The binder covers a surface of the bacterial nitrous oxide reductase accessory protein NosL where loops bearing aromatic and acidic side chains meet neighbouring helices. It is a nanobody (VHH), numbered sequentially along its chain rather than by an antibody scheme.

Target sequence: MKYLKIVLALLLLATFADAADDPARKKPGPKDKCPVCGMFVAKYRDFVASVVFKDGSPAFFDGVKDLMKYYFEPAKYHPDKTTADIAAIYVTDYYTLKLIDGRQAYYVVGSDVYGPMGRELIPFAEEKAAKEFLKDHKGKSLLKFSEITPALLGTLD

Starting binder: EVQLVESGGGLVQPGGSLRLSCAASGFTFSSAIMSWVRQAPGKGLEWIGRITLSGYAYYNPSLKSLVTISRDNSKNTLYLQMNSLRAEDTATYYCARNPPMRPGGLDIWGQGTTVTVSS

Predicted complex (target, then binder):
């Protein structure tokens, strides 16, 4: 079953049977808060980003920007966590709304599309989609995960 | 005032084809991602697909073989082409606008146009 298998509001007829606390479970519940900004993440499902730690537990974020702030300094928000504890990263493809591998995704920066916390990195599974978005939405640059830096995050504030 | 007005619905025989139109006014259509949605009688909403500013469309996989979404930005018009229609495709069809901050959501809706597929 595809996870963003539902373009959210429009595919609500598809059933969501919430299985147990499966480490591979990729959707925030109603009580999950972003460790960086403190907002309830389920209110911003279209921008959901997450990490899965090596112990299988997740943390959810209301956008890529907050996930990356956490990624560079996890102990600032969860004192017992380091970047090395992060096993997987998921982000929401802007066009398909599917959760995708954040380390393999393409990110458009500087576009006219804002996220829940203002300026944002907009993720895509495929480079072609990112390039179309870059053009359609006046983006400044297209980056891979490894090209995202703390200095870049500072320009998004 | 922002408006979306669908047209082109009606009665069509099984196996037939139909093209729906959605006329947009009151906003910059060429800068908006747009969607088609349908609702069969007594059922919930079913998303059909959405189209980017430059005309690339993303579809509900279960409907992909049935439909084609296109747009004409010079006419402020969104289209839904439907082929090989079946009785289960009987529904009210809506066009709607996707807000940039909630791309999975829809903030402006048309009134809908009804398609009936019947012998």
């Amino acid at each position: 079953m595809k996870y963003l298998k539902i373009v959210l509001a429009l595919l609500l007829l598809a059933t969501f049977a919430d299985a147990a606390d499966d480490p591979a479970r990729k959707k925030p519940g109603p009580k999950d808060k972003c460790p960086v900004c403190g907002m309830f993440v389920a209110k911003y499902r279209d921008f959901v980003a997450s990490v899965v730690f090596k112990d299988g537990s997740p943390a959810f974020f209301d956008g890529v920007k907050d996930l990356m702030k956490y990624y560079f300094e996890p102990a600032k928000y969860h004192p017992d966590k380091t970047t090395a504890d992060i096993a997987a990263i998921y982000v929401t493809d802007y066009y398909t709304l599917k959760l995708i591998d954040g380390r393999q995704a393409y990110y458009v920066v500087g576009s006219d599309v804002y996220g829940p916390m203002g300026r944002e990195l907009i993720p895509f599974a495929e480079e072609k989609a990112a390039k179309e978005f870059l053009k359609d939405h006046k983006g400044k640059s297209l980056l891979k995960f490894s090209e995202i830096t703390p200095a870049l995050l500072g320009t998004l504030d | 005032e922002v408006q979306l007005v669908e047209s082109g619905g009606g009665l069509v025989q099984p196996g037939g084809s139909l093209r729906l139109s959605c006329a947009a006014s009151g906003f910059t259509f060429s800068s908006a991602i747009m969607s088609w949605v349908r609702q069969a009688p007594g059922k919930g909403l079913e998303w059909i697909g959405r189209i980017t500013l430059s005309g690339y469309a993303y579809y509900n996989p279960s409907l992909k073989s049935l439909v084609t979404i296109s747009r004409d930005n010079s006419k402020n018009t969104l289209y839904l082409q439907m082929n090989s229609l079946r009785a289960e495709d009987t529904a009210t069809y809506y066009c709607a606008r996707n807000p940039p901050m909630r791309p999975g959501g829809l903030d402006i809706w048309g009134q809908g146009t009804t398609v009936t597929v019947s012998s």

At the start, the binder's CDR2 lies against target Y95 and T96 and the helical residues E132, D136 and H137, while CDR3 meets target D46, Y94 and L97. All structures and outcomes here come from computation, and none has been measured. Each trial modifies the best design so far, called the reference, and is compared with it.

## Trial 1: P103Q

P103Q, in CDR3, is far inferior to the starting design by the score. The proline rests against target D46, Y94 and L97, whereas the glutamine variant cannot be placed reliably on the target. A compact, nonpolar ring probably suits this site better than a flexible amide, and P103 stays.

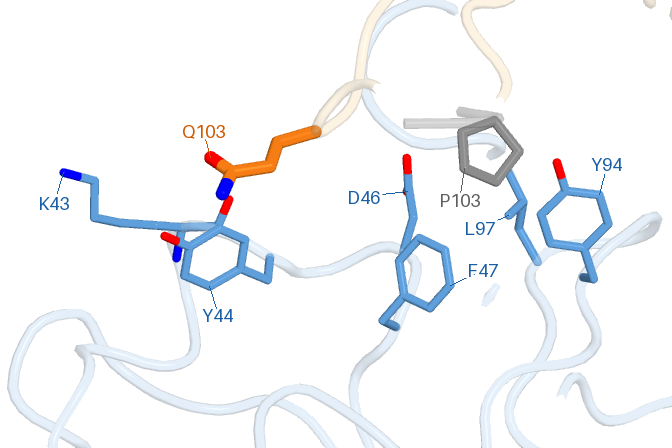
P103Q laid onto the reference pose, with the old side chain gray, the new one orange and target residues, including D46, F47, Y94 and L97, blue. The close-ups each come from a single predicted structure, whose polar contacts are dashed; only those that persist from model to model count as bonds in the text.

## Trial 2: A57T and G104R

Pairing A57T in CDR2 with G104R in CDR3 gives a far inferior score. Binder A57 has no lasting contact, while the G104 backbone hydrogen-bonds to target D46. The variant's pose is uncertain. Arginine may disturb a turn that needs glycine, but neither change is tested alone, and both are dropped.

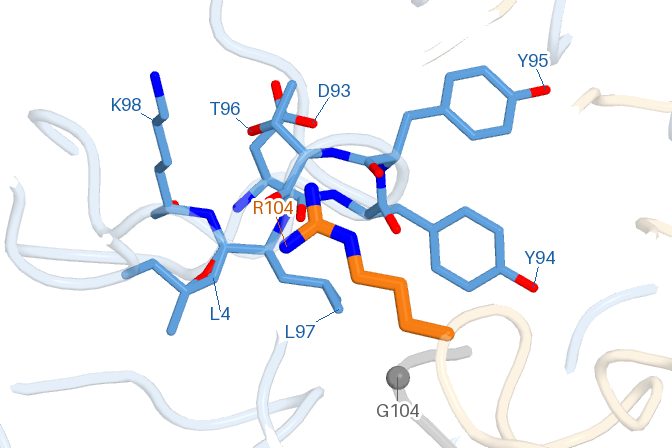
G104R laid onto the reference pose, near target Y94, Y95, T96 and L97.

## Trial 3: M101N

M101N, in CDR3, is superior by the score and becomes the reference. Methionine only grazes target F47, Y114, G115 and P116; asparagine still grazes F47 and Y114, and the binder shifts. A smaller polar residue may suit a position where methionine is poorly buried, though such faint contacts do not establish the cause.

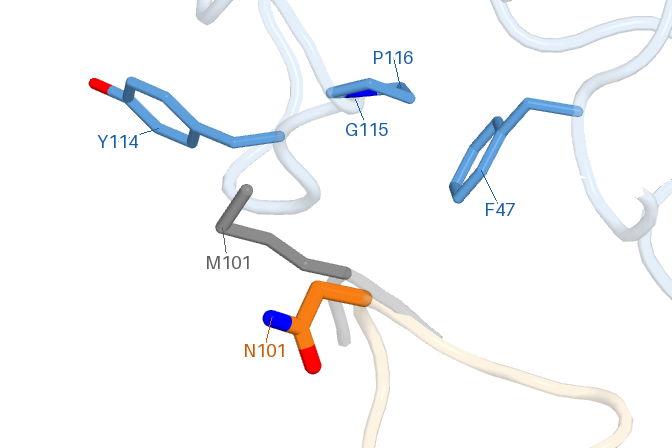
M101N beside target F47, Y114, G115 and P116.

## Trial 4: P103M

By the score, P103M is far inferior. The CDR3 proline now nestles against target D46, F47, Y94 and L97, and methionine leaves no dependable pose. Since glutamine also fares badly, the ring's shape or backbone restraint seems to matter beyond hydrophobicity. The reference stands.

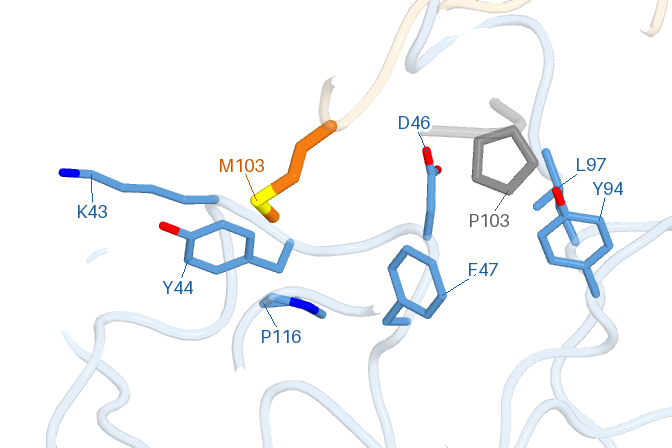
P103M laid onto the reference pose, among target D46, F47, Y94 and L97.

## Trial 5: S54Y and P103V

With S54Y in CDR2 and P103V in CDR3, the design is far inferior by the score. Serine hydrogen-bonds to target E132 and D136, and proline sits against target F47 and Y94; the variant has no trustworthy placement. Losing proline could be enough, although a bulky tyrosine may contribute. Neither change is kept.

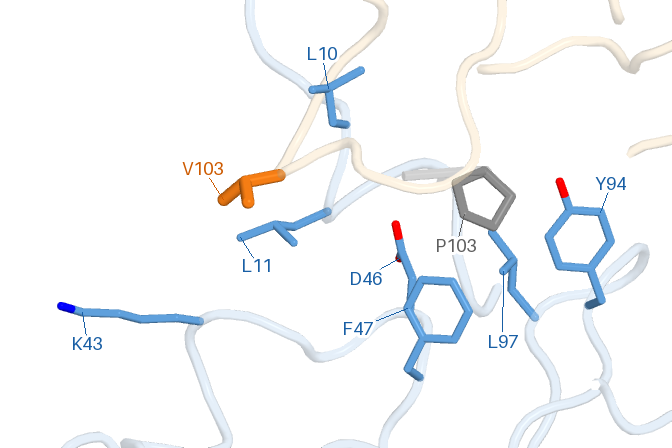
P103V laid onto the reference pose, with target D46, F47, Y94 and L97.

## Trial 6: I33M

The CDR1 change I33M is superior by the score and is carried forward. Isoleucine merely brushes target Y94, Y95 and H137, while methionine packs against Y95. Its longer, flexible chain probably reaches the aromatic ring more easily, and sulfur is a good partner for such rings.

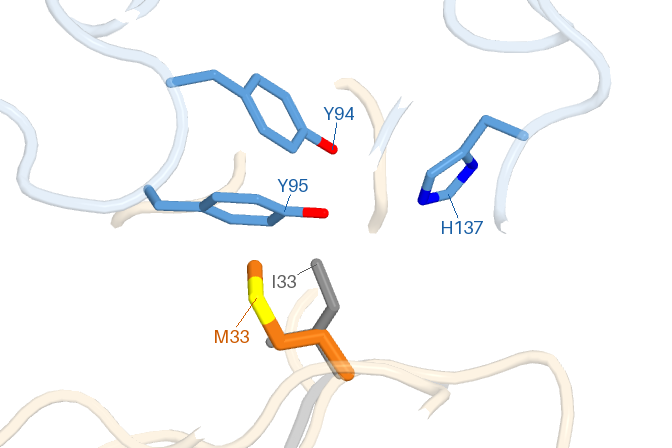
I33M beside target Y94, Y95 and H137.

## Trial 7: N98I

N98I, at the base of CDR3, proves far inferior by the score and is discarded. Asparagine has no stable target contact, yet the isoleucine variant lacks a reliable pose. The contacts do not explain this; the asparagine may support the loop's shape from within.

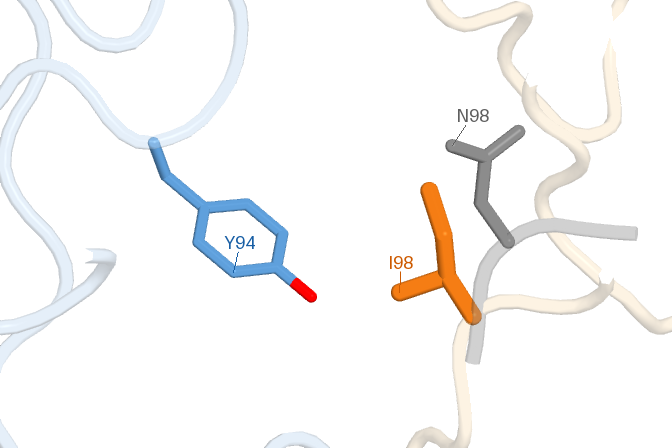
N98I with target Y94.

## Trial 8: R102L

R102L, in CDR3, is inferior by the score, so arginine stays. Both side chains only skim target D46, and the contacts reveal little difference. One plausible cost is the loss of positive charge near that acidic residue.

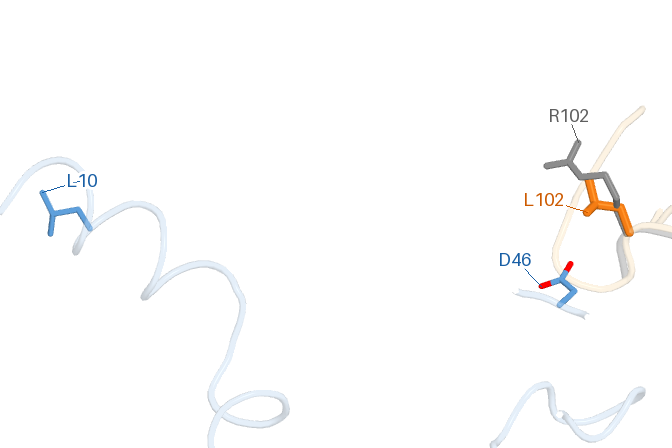
R102L near target L10 and D46.

## Trial 9: R102E and D107Q

Together, the CDR3 changes R102E and D107Q score as inferior and are set aside. In a shifted pose, binder E102 trades arginine's light contact with target D46 for a salt bridge to target K5. Binder Q107 hydrogen-bonds to and lies against target Y3, where aspartate had no steady partner. New contacts need not improve a design, and repulsion from target D46 may offset these.

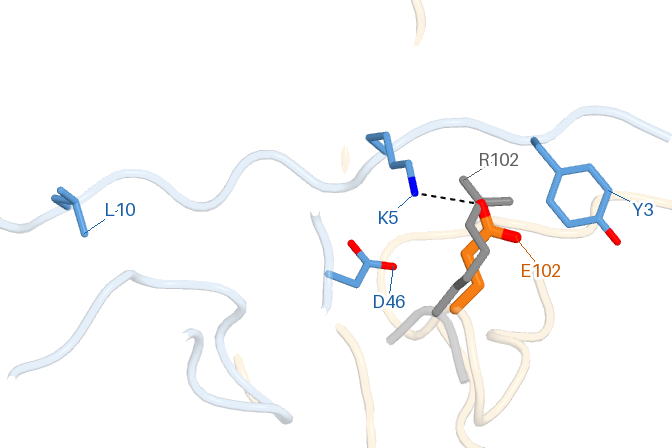
R102E with target Y3, K5, L10 and D46.

## Trial 10: L106M

L106M, in CDR3, leaves the score about level and is not adopted. Although leucine touches target L10 in the starting design, it has no persistent contact in the current reference. Methionine finds none either, despite a shift in pose.

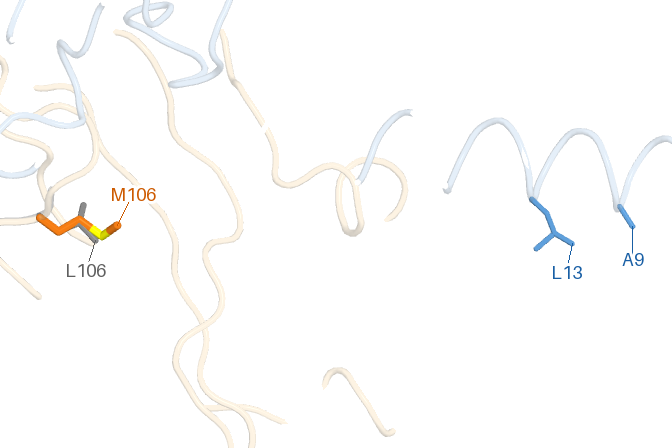
L106M near target A9 and L13.

## Trial 11: S54G

The score is essentially unchanged by S54G in CDR2. Serine hydrogen-bonds to target E132 and D136, while glycine bonds to D136 through its backbone. That bond may make the hydroxyl dispensable, but the reference keeps serine.

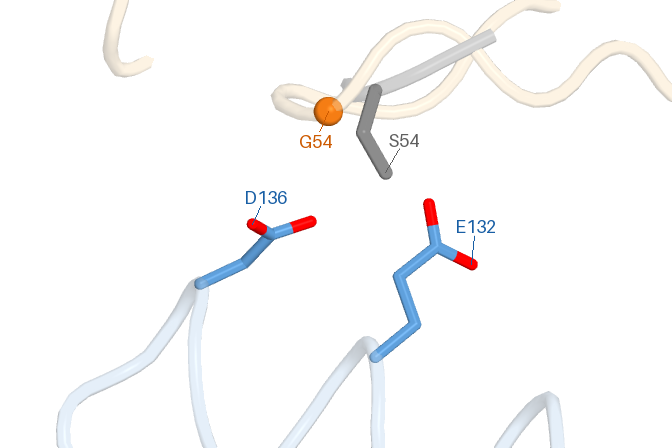
S54G beside target E132 and D136.

## Trial 12: P100K

P100K, in CDR3, is superior by the score and enters the reference. Lysine preserves the backbone hydrogen bond to target Y94 and reaches target D112, adding packing, a salt bridge and a hydrogen bond to its backbone. The pose shifts, and binder R102 now packs and forms a salt bridge with target D46 while bonding to the backbone of target K43. Matching charges at both acidic loops probably explains the gain.

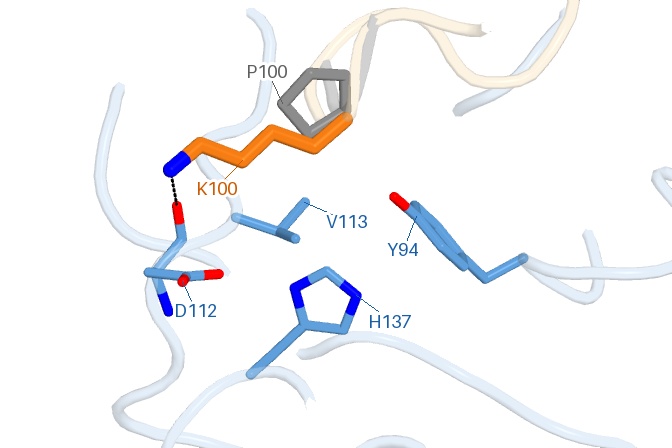
P100K among target Y94, D112, V113 and H137.

## Trial 13: Y56T and G105A

Combining Y56T in CDR2 with G105A in CDR3 yields a superior score, and both are retained. Threonine hydrogen-bonds to target E132, which tyrosine only brushed. Alanine lightly touches target D46, where glycine had no steady contact. As the pose shifts, binder S54 gains a backbone hydrogen bond to target D136. A closer polar fit to the helix is plausible, but neither change can be credited alone.

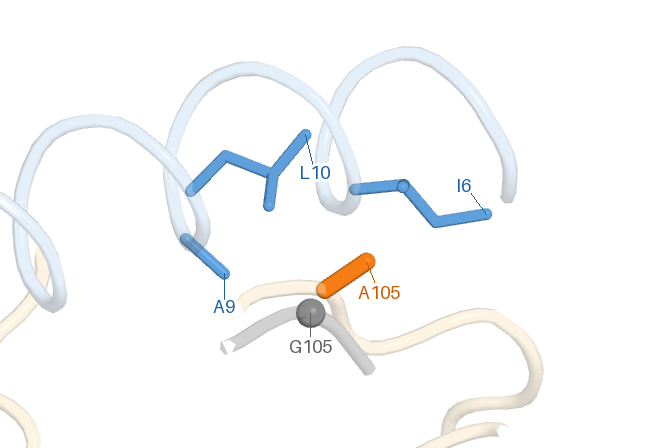
G105A near target I6, A9 and L10.

## Trial 14: Y58W

Y58W, in CDR2, scores on a par with the reference, which keeps tyrosine. Both rings lie against target Y95 and T96, and tryptophan also reaches target A129. Tyrosine apparently covers the useful surface already.

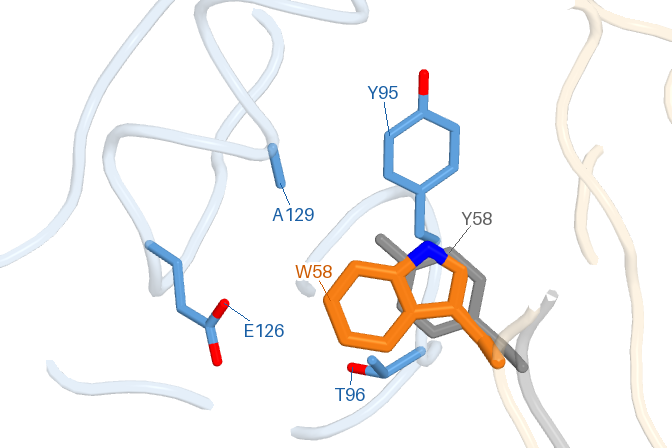
Y58W with target Y95, T96, E126 and A129.

## Trial 15: Y59I

Y59I, in CDR2, makes little difference to the score and is left out. Tyrosine's glancing contact with target F16 disappears, and isoleucine finds no steady replacement. The position appears peripheral to the interface.

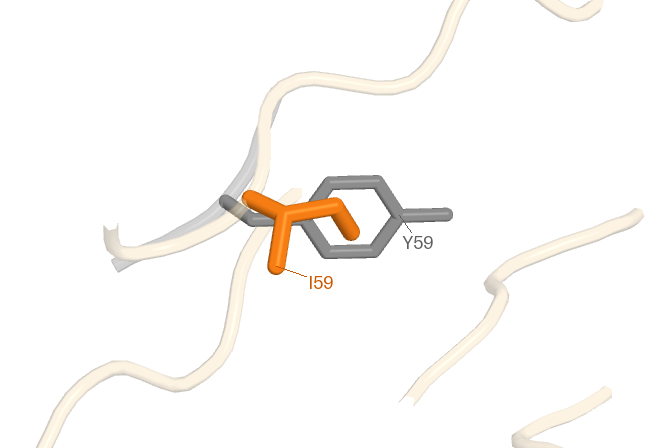
Y59I, with no target residue close enough to be drawn.

## Trial 16: K100R

K100R, in CDR3, is roughly equal by the score, so lysine remains. Arginine reproduces its hydrogen bonds to target Y94 and D112, the D112 salt bridge and the packing against D112 and V113. An added contact with target H137 brings no clear benefit, suggesting that charge and reach are what count.

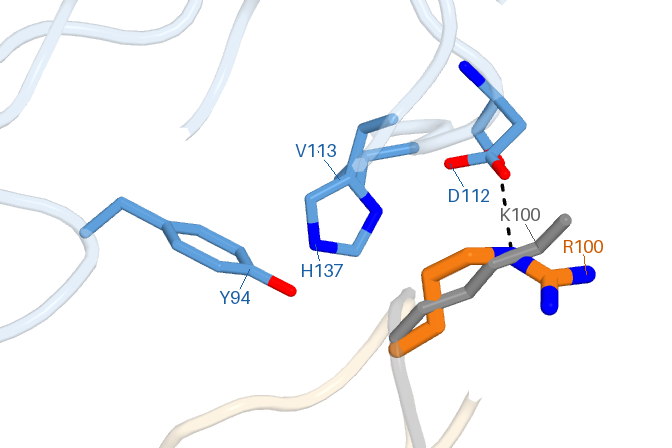
K100R among target Y94, D112, V113 and H137.

## Trial 17: Y58T

By the score, Y58T in CDR2 is far inferior, and it is rejected. Tyrosine covers target Y95 and T96, whereas threonine scarcely reaches T96. Binder K100 also loses its packing against target D112. As tryptophan is tolerated here, a broad aromatic face seems to be the requirement.

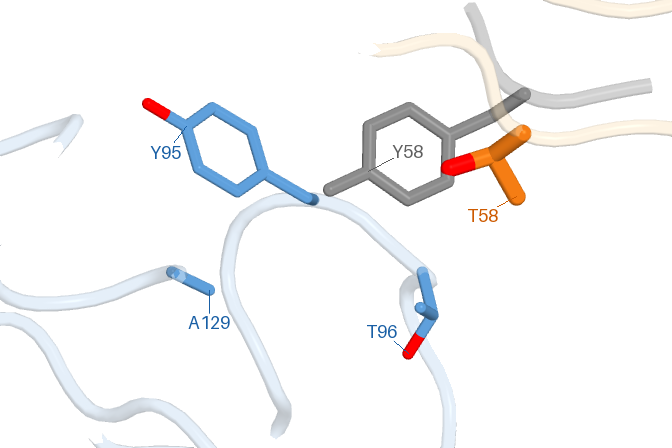
Y58T beside target Y95, T96 and A129.

## Trial 18: R102N and D107T

The CDR3 pair R102N and D107T is inferior by the score and is not kept. Asparagine only grazes target D46, giving up arginine's salt bridge and packing there and its bond to the target K43 backbone. Threonine brushes target I6, where aspartate had no steady contact, and binder P103 loses its packing against target L97. The result fits a preference for positive charge at binder position 102, though D107T may share the blame.

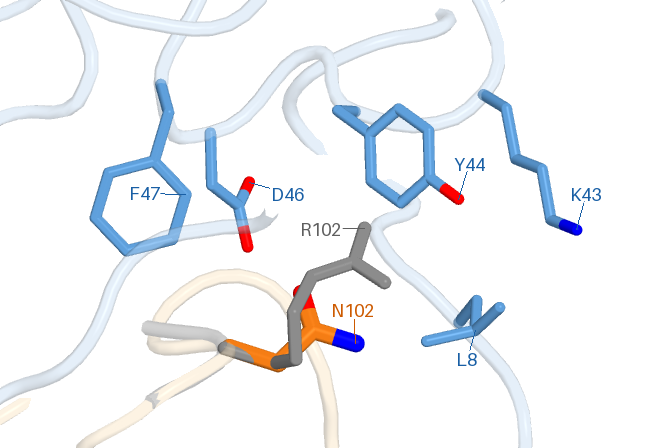
R102N near target K43, Y44, D46 and F47.

## The best design and what the target wants

The best design carries I33M, Y56T, P100K, M101N and G105A. It is far superior to the start by the score, and its interface is predicted with confidence.

Final binder: EVQLVESGGGLVQPGGSLRLSCAASGFTFSSAMMSWVRQAPGKGLEWIGRITLSGTAYYNPSLKSLVTISRDNSKNTLYLQMNSLRAEDTATYYCARNPKNRPGALDIWGQGTTVTVSS

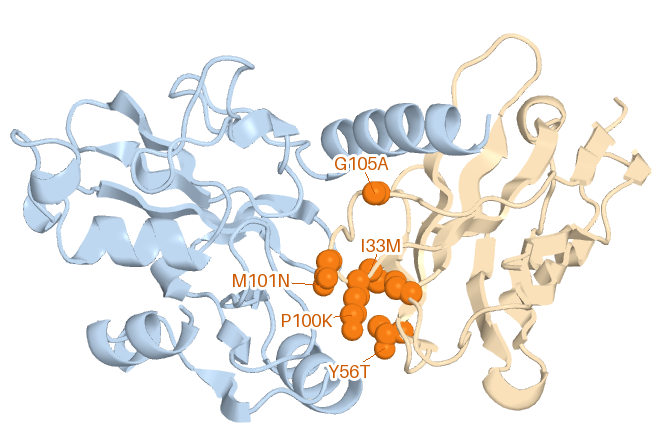
The whole final complex, with the target pale blue, the binder pale orange and side chains that differ from the start as orange spheres.

The predictions favor broad packing around target Y95: an aromatic ring, tyrosine or tryptophan, at binder position 58, and methionine over isoleucine at 33. Binder R50 and T52 also contact that tyrosine, though neither is varied. Facing target E132 and D136, small hydrogen-bonding residues fit the models, with serine or glycine at binder position 54 and threonine at 56, the latter tested only alongside G105A.

In CDR3, predicted binding benefits from long, positive side chains: lysine or arginine at 100 for target D112, and arginine at 102 for target D46. Between them, asparagine is preferred to methionine at 101, and in the final model it bonds to the backbone of target Y114. Binder P103 sits against target D46, F47, Y94 and L97, and every variant replacing it is far inferior.

The predictions argue against replacing binder P103 or N98, shrinking the ring at 58 to a small side chain, or removing the charge at 102. Bulk at binder G104 is also suspect, though that evidence comes from a paired change. The substitutions tried at binder positions 59 and 106 offer no computed advantage.